Swapping residues in an antibody Fv against the protease Prp

The target is Prp, the ribosomal processing cysteine protease from Furfurilactobacillus.

Target sequence: MIKVDISRNAKRQPVRFVMTGHAGAGDYGEDIVCAAASVLAITTVNALDEIAGVHPTISSDDDNGGFLEVVINDRNQAAETILATFILGMTQVAQKYTQFVTISDGHIN

Starting antibody Fv, heavy chain (HC) and light chain (LC), each numbered sequentially from its first residue: VH: EVKLVESEGGLVQPGSSMKFSCTASGFTFSKYDMAWVRQVPGKGLEWVANINSKGDKTDYLDSLKSRFIISRDNAKNILYLQMSSLKSEDTATYYCARQKTFSVLAYWGQGTTLTVSS VL: DIVMTQSQKFMSTSVGDRVSVTCKASQNSIFGTAWYQQKPGQSPKALIYSTVNRASGVPDRFTGSGSGTDFTLTINNVQSEDLAYFCQQSYKRRFTFGGGTKLEIK

Computed backbone of the complex, before any changes:
């Protein structure tokens, strides 16, 4: 199962997203969902850099089971649109494939 | 035009220290993660270290972690590599590089050669 | 950490040929594979990032592909210079390069 955690600031702007999950032998349906989630995440990282001109802090940390952590340090309107598109896409994937993807979207106090 | 220029190389004895600098121009230096990569003559590429845009997160090749320090001065647009306790196996051409996320090292300097020899 | 293996250290080819340089990763990386070209006496130049994307100014005769842990740089219309090609992936903020493949033009 892939878990997507969205963290937001007091203005409800996304400031961090973390994707965790196990890469392993799975059914065909799990492979499609893993591919969809991975493409959304990587395309978002590339778009932040290439389209918005912002450069988030990125890591992958298997110690916590995470395969991607993205922290948004700089913001502009293009970055907000790209991040909103990411959250929309991941929400739709999670709603369609509830057995394989969960999304948690919350505030940072 | 993105431009990365490493400081002059040198010949040093084993056990010596040396510091390379890399002067960046043509882009907003403080927005990019940076790396050092080295290449032994006639051999492959070896990543040495990287540093994030703010300068507060660094990573090193494990065998070099105790002897090499990467740092940056965002006010002067300079990346540094401090090397201590140099060994003959540290003989290489050292490249400064600008990261495009962790996907690629998109821009490289011309390289600077360190020779560690008795 | 990821080990990047380029099992062929040398490949013979001719000008105008289509050649494929291969690279195997010990595990999958979400950042994909980058490919670099190095001419003798010069610094490396980025060709491909994220497995399939050409870097700025790179001609379309260079094509990246791959899935899982197997990656390929396809070079159409090979030019008349001795060139080396390196693959690379990143894992836990660290970069790992393949050992390189040198094209020898006959």
């Amino acid at each position: 199962m892939i878990k997507v955690d969205i963290s937001r600031n007091a203005k409800r702007q996304p400031v961090r997203f973390v994707m965790t999950g196990h890469a392993g032998a799975g059914d065909y349906g799990e492979d499609i969902v893993c591919a969809a989630a991975s493409v959304l995440a990587i395309t978002t990282v590339n778009a932040l850099d290439e389209i918005a001109g912002v450069h988030p802090t990125i890591s992958s940390d298997d110690d916590n089971g995470g395969f991607l952590e993205v922290v948004i340090n700089d913001r502009n309107q293009a970055a907000e649109t790209i991040l909103a598109t990411f959250i929309l896409g991941m929400t739709q994937v999670a709603q369609k494939y509830t057995q394989f993807v969960t999304i948690s979207d919350g505030h940072i106090n | 035009e993105v431009k990365l220029v490493e400081s002059e190389g040198g010949l040093v004895q084993p056990g010596s220290s040396m510091k390379f600098s890399c002067t960046a121009s043509g882009f907003t230096f403080s927005k990019y993660d940076m790396a050092w990569v080295r290449q032994v003559p006639g051999k492959g590429l070896e990543w040495v270290a990287n540093i994030n845009s703010k300068g507060d997160k660094t990573d090193y090749l494990d065998s070099l972690k105790s002897r090499f320090i990467i740092s940056r001065d965002n006010a002067k647009n300079i990346l540094y590599l401090q090397m201590s306790s140099l060994k003959s196996e540290d003989t290489a051409t050292y490249y400064c590089a600008r990261q495009k996320t962790f996907s690629v090292l998109a821009y490289w300097g011309q390289g600077t050669t360190l020779t560690v020899s008795s | 950490d990821i080990v990047m293996t380029q099992s062929q250290k040398f490949m013979s080819t001719s000008v105008g040929d289509r050649v494929s340089v291969t690279c195997k990763a010990s595990q999958n990386s979400i950042f994909g594979t980058a490919w670099y070209q190095q001419k003798p006496g010069q610094s490396p130049k980025a060709l491909i990032y994220s497995t399939v994307n050409r870097a700025s100014g790179v001609p379309d005769r260079f094509t990246g592909s791959g899935s899982g842990t197997d990656f390929t740089l396809t070079i159409n219309n090979v030019q008349s210079e001795d060139l080396a090609y390196f693959c690379q992936q990143s894992y836990k903020r660290r970069f790992t390069f393949g050992g390189g493949t040198k094209l020898e033009i006959k």

Every structure and every effect described here is computed from modeled interfaces; none is measured at the bench.

What is modeled first is a design with four swaps: HC lysine 31 to arginine and tyrosine 32 to leucine in CDR-H1, HC serine 103 to alanine in CDR-H3, and LC glutamine 27 to threonine in CDR-L1. Together they appear to impair predicted binding relative to the parent sequence, meaning the best design so far, so none is kept. Neither version docks reliably enough for its contacts to be read. Leucine lacks tyrosine's aromatic ring and hydroxyl, which may be part of the loss, but four swaps at once cannot be separated.

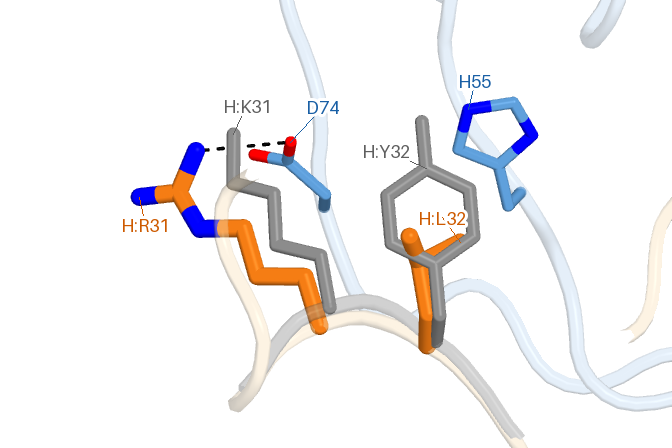
Close-up of HC lysine 31 to arginine and tyrosine 32 to leucine, old side chains gray, new ones orange and target His55 and Asp74 blue, with the old binder laid onto the new pose. Each close-up shows one of several predicted models, with close polar atoms joined by dashes; the description keeps to bonds found in a majority of the models.

The next design starts again from the parent sequence and combines HC serine 53 to aspartate, in CDR-H2, with LC tyrosine 91 to histidine, in CDR-L3. After these swaps the predicted interface is plausibly less stable, and the parent sequence stays. The docking is again too uncertain to show what either residue touches, before or after. Aspartate adds a negative charge, which may sit poorly against a target rich in acidic residues. The histidine's own effect stays hidden.

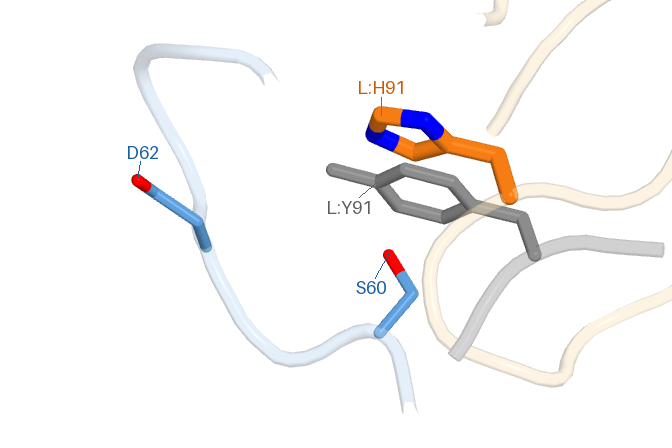
Close-up of LC tyrosine 91 to histidine, with target Ser60 and Asp62.

Next comes the variant with HC serine 103 to valine, in CDR-H3, and LC isoleucine 30 to lysine, in CDR-L1. The predicted verdict is an impaired binder, and both swaps are dropped. The model offers no dependable contacts for either position. One plausible reason is that lysine puts a charge where isoleucine offered a greasy surface, though valine 103 changes at the same time and could matter as much.

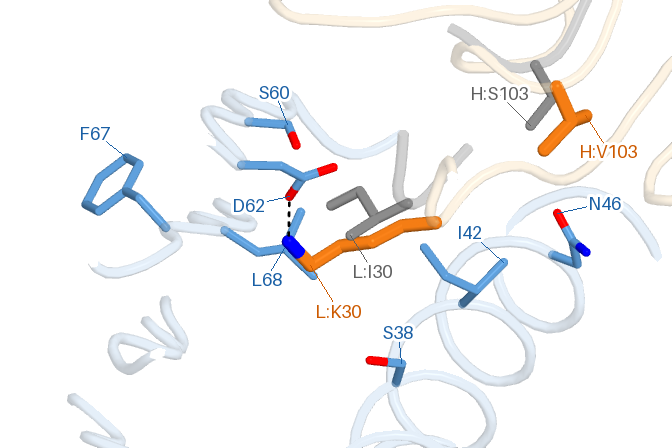
Close-up of LC isoleucine 30 to lysine and HC serine 103 to valine, with target Ser38, Ile42, Asn46, Ser60, Asp62, Phe67 and Leu68.

Binding is assessed next for a variant with two heavy-chain swaps: tyrosine 32 to serine in CDR-H1 and lysine 100 to glutamate in CDR-H3. It is predicted to bind less strongly than the parent sequence, which is retained. Contacts cannot be read with any trust on either side of the change. Glutamate reverses the charge of lysine, and an acidic target could well repel it. Serine also removes the whole aromatic ring at position 32, so the blame may be shared.

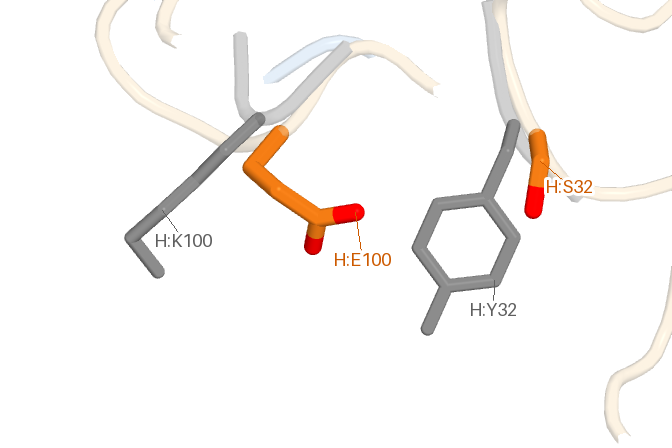
Close-up of HC lysine 100 to glutamate and tyrosine 32 to serine, with the old binder laid onto the new pose and no target residue close enough to be drawn.

The design modeled now pairs HC tyrosine 32 to histidine with LC isoleucine 30 to methionine, one swap in each chain's first CDR. The pair appears to impair predicted binding, and the parent sequence is unchanged. The docked arrangement remains too vague to compare contacts. Histidine keeps an aromatic ring but loses tyrosine's hydroxyl, which may count against it; methionine is a milder change, since it stays hydrophobic.

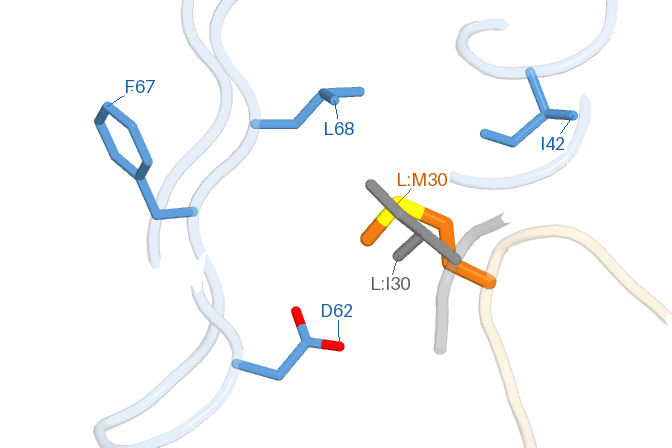
Close-up of LC isoleucine 30 to methionine, with target Ile42, Asp62, Phe67 and Leu68.

Two heavy-chain swaps follow: serine 53 to glutamine in CDR-H2 and threonine 101 to alanine in CDR-H3. With them the predicted interface is plausibly more stable, and both swaps pass into the parent sequence. Contacts can now be read. Glutamine 53 hydrogen-bonds to the backbone of target His55 and to the target's Asn73, which it also packs against, while alanine 101 only grazes target Val45 and Asn46. Glutamine's longer polar side chain may help by reaching these partners, but the two swaps are not tested apart.

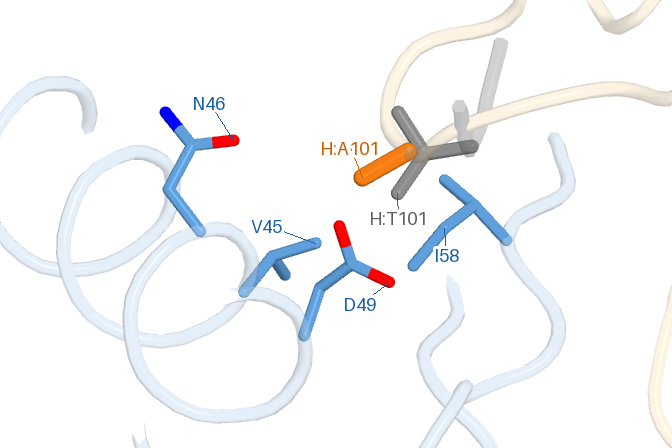
Close-up of HC threonine 101 to alanine, with target Val45, Asn46, Asp49 and Ile58.

From this new parent sequence, the next variant carries HC tyrosine 32 to leucine and LC isoleucine 30 to proline. The predicted verdict is an impaired binder, and neither swap is kept. In the parent sequence, tyrosine 32 hydrogen-bonds to target His55 and stacks its bulk against it, while isoleucine 30 rests on target Phe67 and Leu68. In the variant the docking is no longer trustworthy. Leucine cannot replace the tyrosine's hydrogen bond, a likely part of the cost, though proline 30 may contribute too.

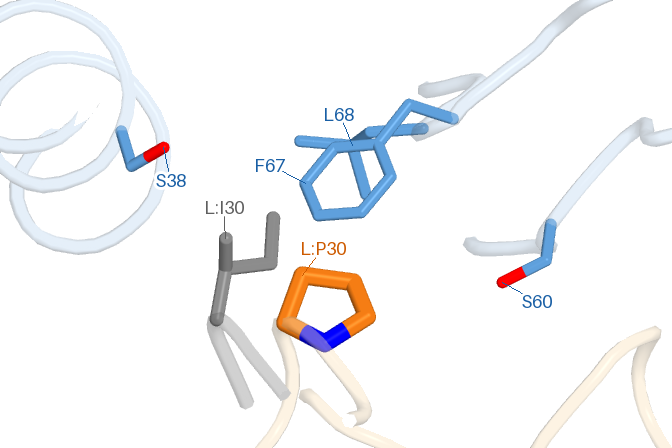
Close-up of LC isoleucine 30 to proline, with target Ser38, Ser60, Phe67 and Leu68.

Assessed next is the variant with HC tyrosine 32 to asparagine and LC serine 50 to threonine, the latter in CDR-L2. It is predicted to bind far less strongly than the parent sequence, so both swaps are discarded. Tyrosine 32 again starts with its hydrogen bond and packing on target His55; serine 50 makes only slight contact with target Asn46. No reliable contacts survive in the model. Asparagine is polar but has no aromatic ring, which may explain some of the drop.

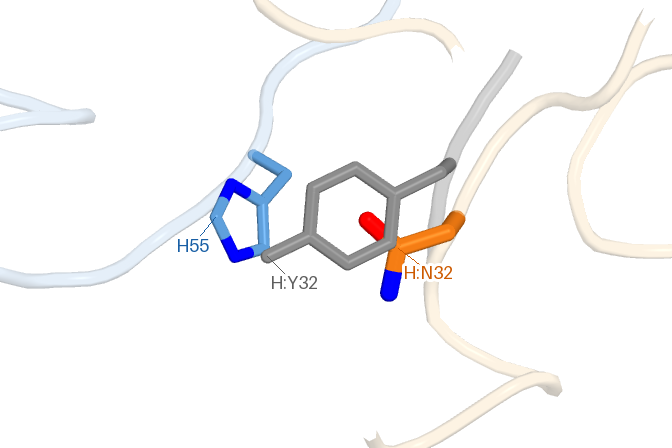
Close-up of HC tyrosine 32 to asparagine, with target His55.

What is modeled here is a light-chain pair: isoleucine 30 to methionine in CDR-L1 and arginine 93 to asparagine in CDR-L3. The pair appears to leave predicted binding about the same, and the parent sequence stands. Methionine 30 trades target Phe67 and Leu68 for target Ser38, while residue 93 lies against target Ser59 both before and after. The modest change in contacts is consistent with the flat result.

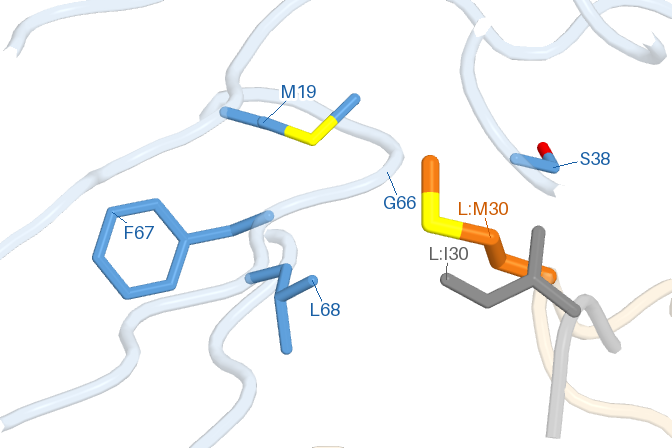
Close-up of LC isoleucine 30 to methionine, with target Met19, Ser38, Gly66, Phe67 and Leu68.

Now isoleucine 30 stays, and two neighbors in CDR-L3 change: LC arginine 93 to asparagine and LC arginine 94 to lysine. The predicted interface after these swaps is plausibly more stable, and both are carried forward. Asparagine 93 keeps its packing on target Ser59 and adds a side-chain hydrogen bond to the backbone of target Ser60, a likely source of the gain. Residue 94 has no steady contact in either version. Elsewhere, LC tyrosine 49 now packs on target Glu50, while LC isoleucine 30 lets go of target Leu68.

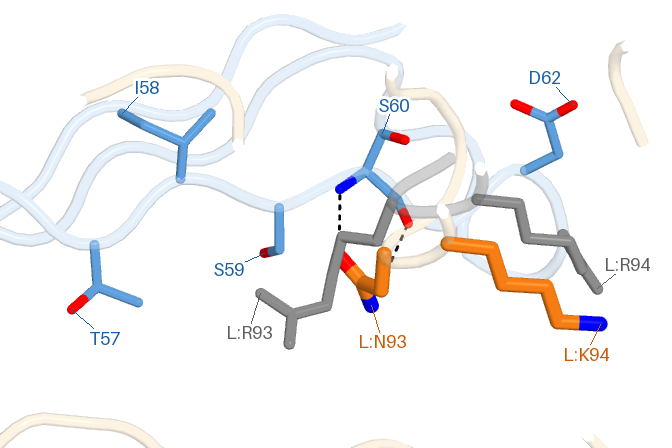
Close-up of LC arginine 93 to asparagine and arginine 94 to lysine, with target Thr57, Ile58, Ser59, Ser60 and Asp62.

The following variant changes LC phenylalanine 31 to tyrosine, in CDR-L1, and LC asparagine 93 to leucine. Its predicted verdict is an impaired binder, and the parent sequence is kept. Tyrosine 31 still packs on target Leu68 and even gains a hydrogen bond to the backbone of target Phe67. Leucine 93 stays against target Ser59 but gives up the hydrogen bond to Ser60, as a purely hydrocarbon side chain must. That loss may outweigh the gain, which includes a new contact between LC tyrosine 49 and target Asn46.

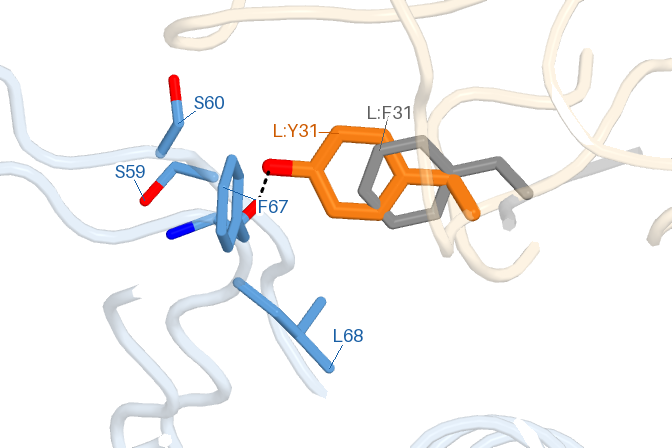
Close-up of LC phenylalanine 31 to tyrosine, with target Ser59, Ser60, Phe67 and Leu68.

Four swaps are assessed together next: HC tyrosine 32 to glutamine, HC glutamine 53 to tyrosine, LC phenylalanine 31 to valine and LC asparagine 93 to tyrosine. The variant is predicted to bind far less strongly than the parent sequence, and all four are dropped. They replace the residues that contact target His55, Asn73, Leu68, Ser59 and Ser60, and the model finds no dependable docking afterward. Changing so many contact residues at once may be the problem; no single swap can be singled out.

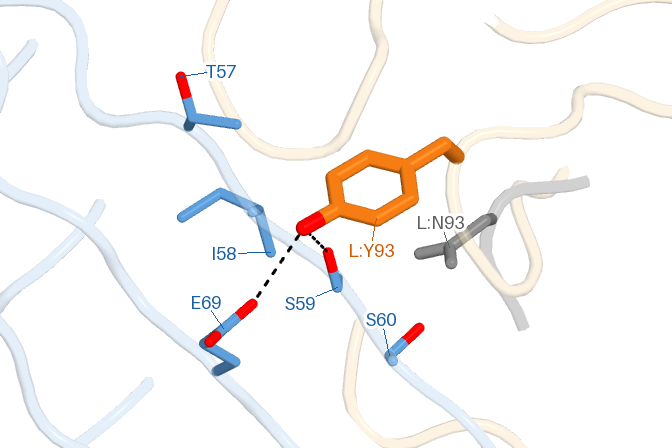
Close-up of LC asparagine 93 to tyrosine, with target Thr57, Ile58, Ser59, Ser60 and Glu69.

Another four-swap design takes HC aspartate 33 to serine in CDR-H1, HC asparagine 52 to phenylalanine in CDR-H2, LC serine 50 to lysine and LC tyrosine 91 to aspartate. Together they appear to impair predicted binding severely, and none is retained. Before the change, aspartate 33 hydrogen-bonds to target Thr57, which asparagine 52 just brushes; serine 50 hydrogen-bonds to target Asn46, and tyrosine 91 lightly meets target Asp62. Afterward no contacts can be trusted. Aspartate 91 would bring a negative charge toward the negative Asp62, one possible contributor among four.

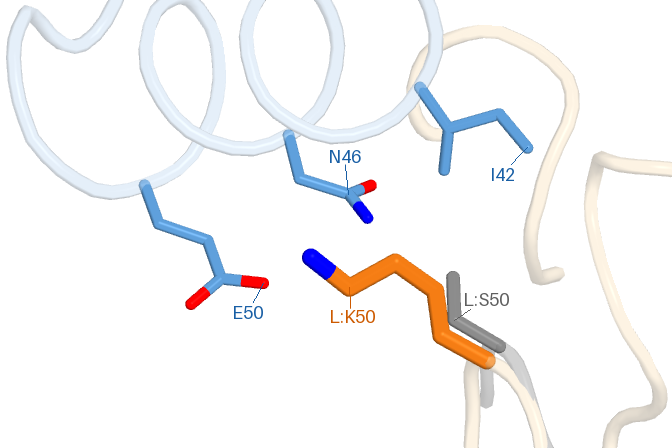
Close-up of LC serine 50 to lysine, laid onto the earlier design's pose, with target Ile42, Asn46 and Glu50.

The next design has HC lysine 100 to arginine, HC alanine 101 to phenylalanine, LC phenylalanine 31 to isoleucine and LC asparagine 93 to lysine. The predicted interface is plausibly much less stable, and the parent sequence remains. There, lysine 100 forms salt bridges with target Asp49 and Glu50, and alanine 101 sits lightly beside Val45, Asn46 and Asp49. The variant has no reliable docking. Arginine keeps the positive charge, so charge alone does not explain the result; phenylalanine's much greater bulk at 101 may be harder to fit.

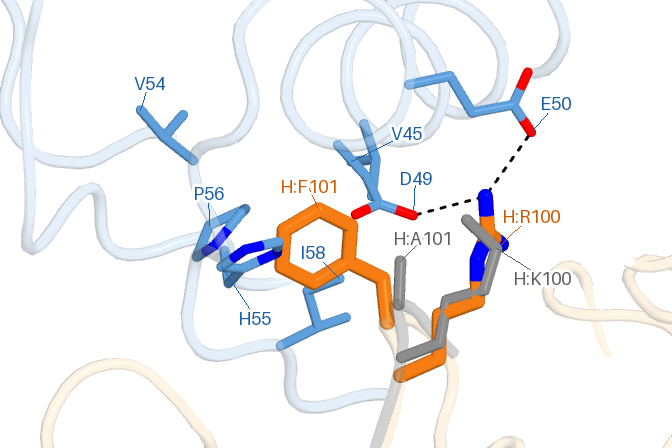
Close-up of HC alanine 101 to phenylalanine and lysine 100 to arginine, with target Val45, Asp49, Glu50, Val54, His55, Pro56 and Ile58.

Next is the variant with HC aspartate 33 to glycine and LC asparagine 93 to isoleucine. The predicted verdict is an impaired binder, and both swaps are set aside. Glycine 33 loses the hydrogen bond to target Thr57, and isoleucine 93 packs on target Ser59 and Ser60 without the former hydrogen bond. The binder also shifts on the target: HC lysine 31 gains packing on His55, HC lysine 57 gains packing on Ser59, and HC glutamine 53 reaches the backbone of Pro56 but leaves Asn73. LC phenylalanine 31 leaves Leu68. Losing two polar links may cost more than the shift recovers.

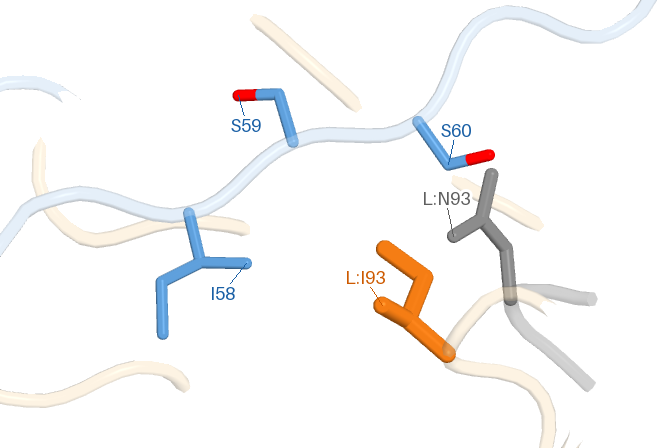
Close-up of LC asparagine 93 to isoleucine, with the old binder laid onto the new pose and target Ile58, Ser59 and Ser60.

Assessed now is a variant with HC aspartate 33 to alanine, HC threonine 58 to isoleucine in CDR-H2, LC serine 50 to glutamine and LC tyrosine 91 to histidine. It is predicted to bind far more strongly than the parent sequence, and all four swaps are adopted. Alanine 33 gives up the bond to target Thr57, but HC glutamine 53 now makes one there while leaving Asn73. Residue 58 has no steady contact before or after, and glutamine 50 keeps the hydrogen bond to target Asn46. Histidine 91 both packs on and hydrogen-bonds to target Asp62, a polar pairing that may account for part of the gain. LC glutamine 27 also picks up a hydrogen bond to Asp63 and LC isoleucine 30 packs on His22, while HC phenylalanine 102 leaves Ile42 and Val45.

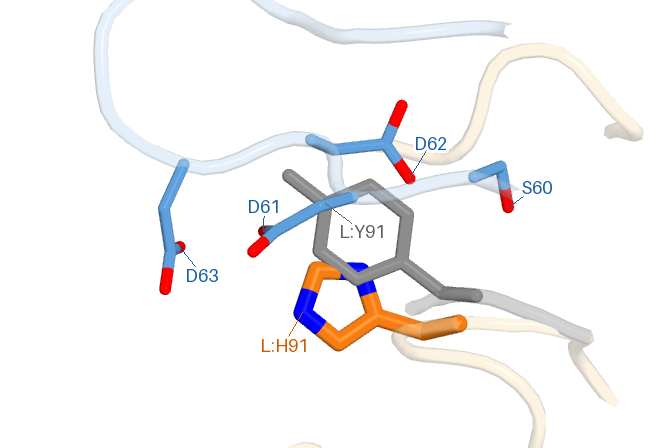
Close-up of LC tyrosine 91 to histidine, with target Ser60, Asp61, Asp62 and Asp63.

This design is the overall best, predicted to be far better than the start, and its modeled interface is a confident one.

Best design, HC and LC: VH: EVKLVESEGGLVQPGSSMKFSCTASGFTFSKYAMAWVRQVPGKGLEWVANINQKGDKIDYLDSLKSRFIISRDNAKNILYLQMSSLKSEDTATYYCARQKAFSVLAYWGQGTTLTVSS VL: DIVMTQSQKFMSTSVGDRVSVTCKASQNSIFGTAWYQQKPGQSPKALIYQTVNRASGVPDRFTGSGSGTDFTLTINNVQSEDLAYFCQQSHKNKFTFGGGTKLEIK

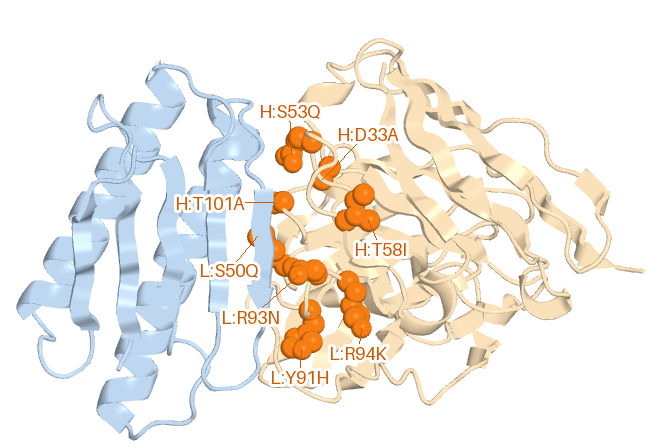
The whole final complex, target pale blue and binder pale orange, with the side chains that differ from the start as orange spheres.

What does this target want from a binder? The predictions favor positive charge facing its acidic residues: HC lysine 31 pairs with target Asp74, HC lysine 100 with Asp49 and Glu50, and LC lysine 92 with Asp63. Every swap tried at 31 or 100, even to arginine, sits in a losing combination, so keeping lysine is the cautious choice.

They also favor tyrosine at HC 32, against target His55; leucine, serine, histidine, asparagine and glutamine all appear only in weaker designs, always with other swaps. At HC 53, glutamine suits the polar stretch from His55 to Thr57, while aspartate and tyrosine fare worse in company.

On the light chain, asparagine at 93 is favored for its bond to the Ser60 backbone; leucine, isoleucine, tyrosine and lysine there all accompany losses. Histidine at 91 looks good beside Asp62 in the best design, though it also occurs in a weaker one. Glutamine at 50 keeps its link to Asn46. Isoleucine 30 and phenylalanine 31 supply hydrophobic contact around Ile42, Ile58 and Leu68; methionine at 30 is sometimes tolerated, while lysine and proline there come with losses.

The predictions advise against adding negative charge near the acidic residues, and against changing several contact residues at once without replacing what they do. HC 33 remains open: alanine appears in the best design, glycine and serine in weaker ones, and no swap there is tested alone.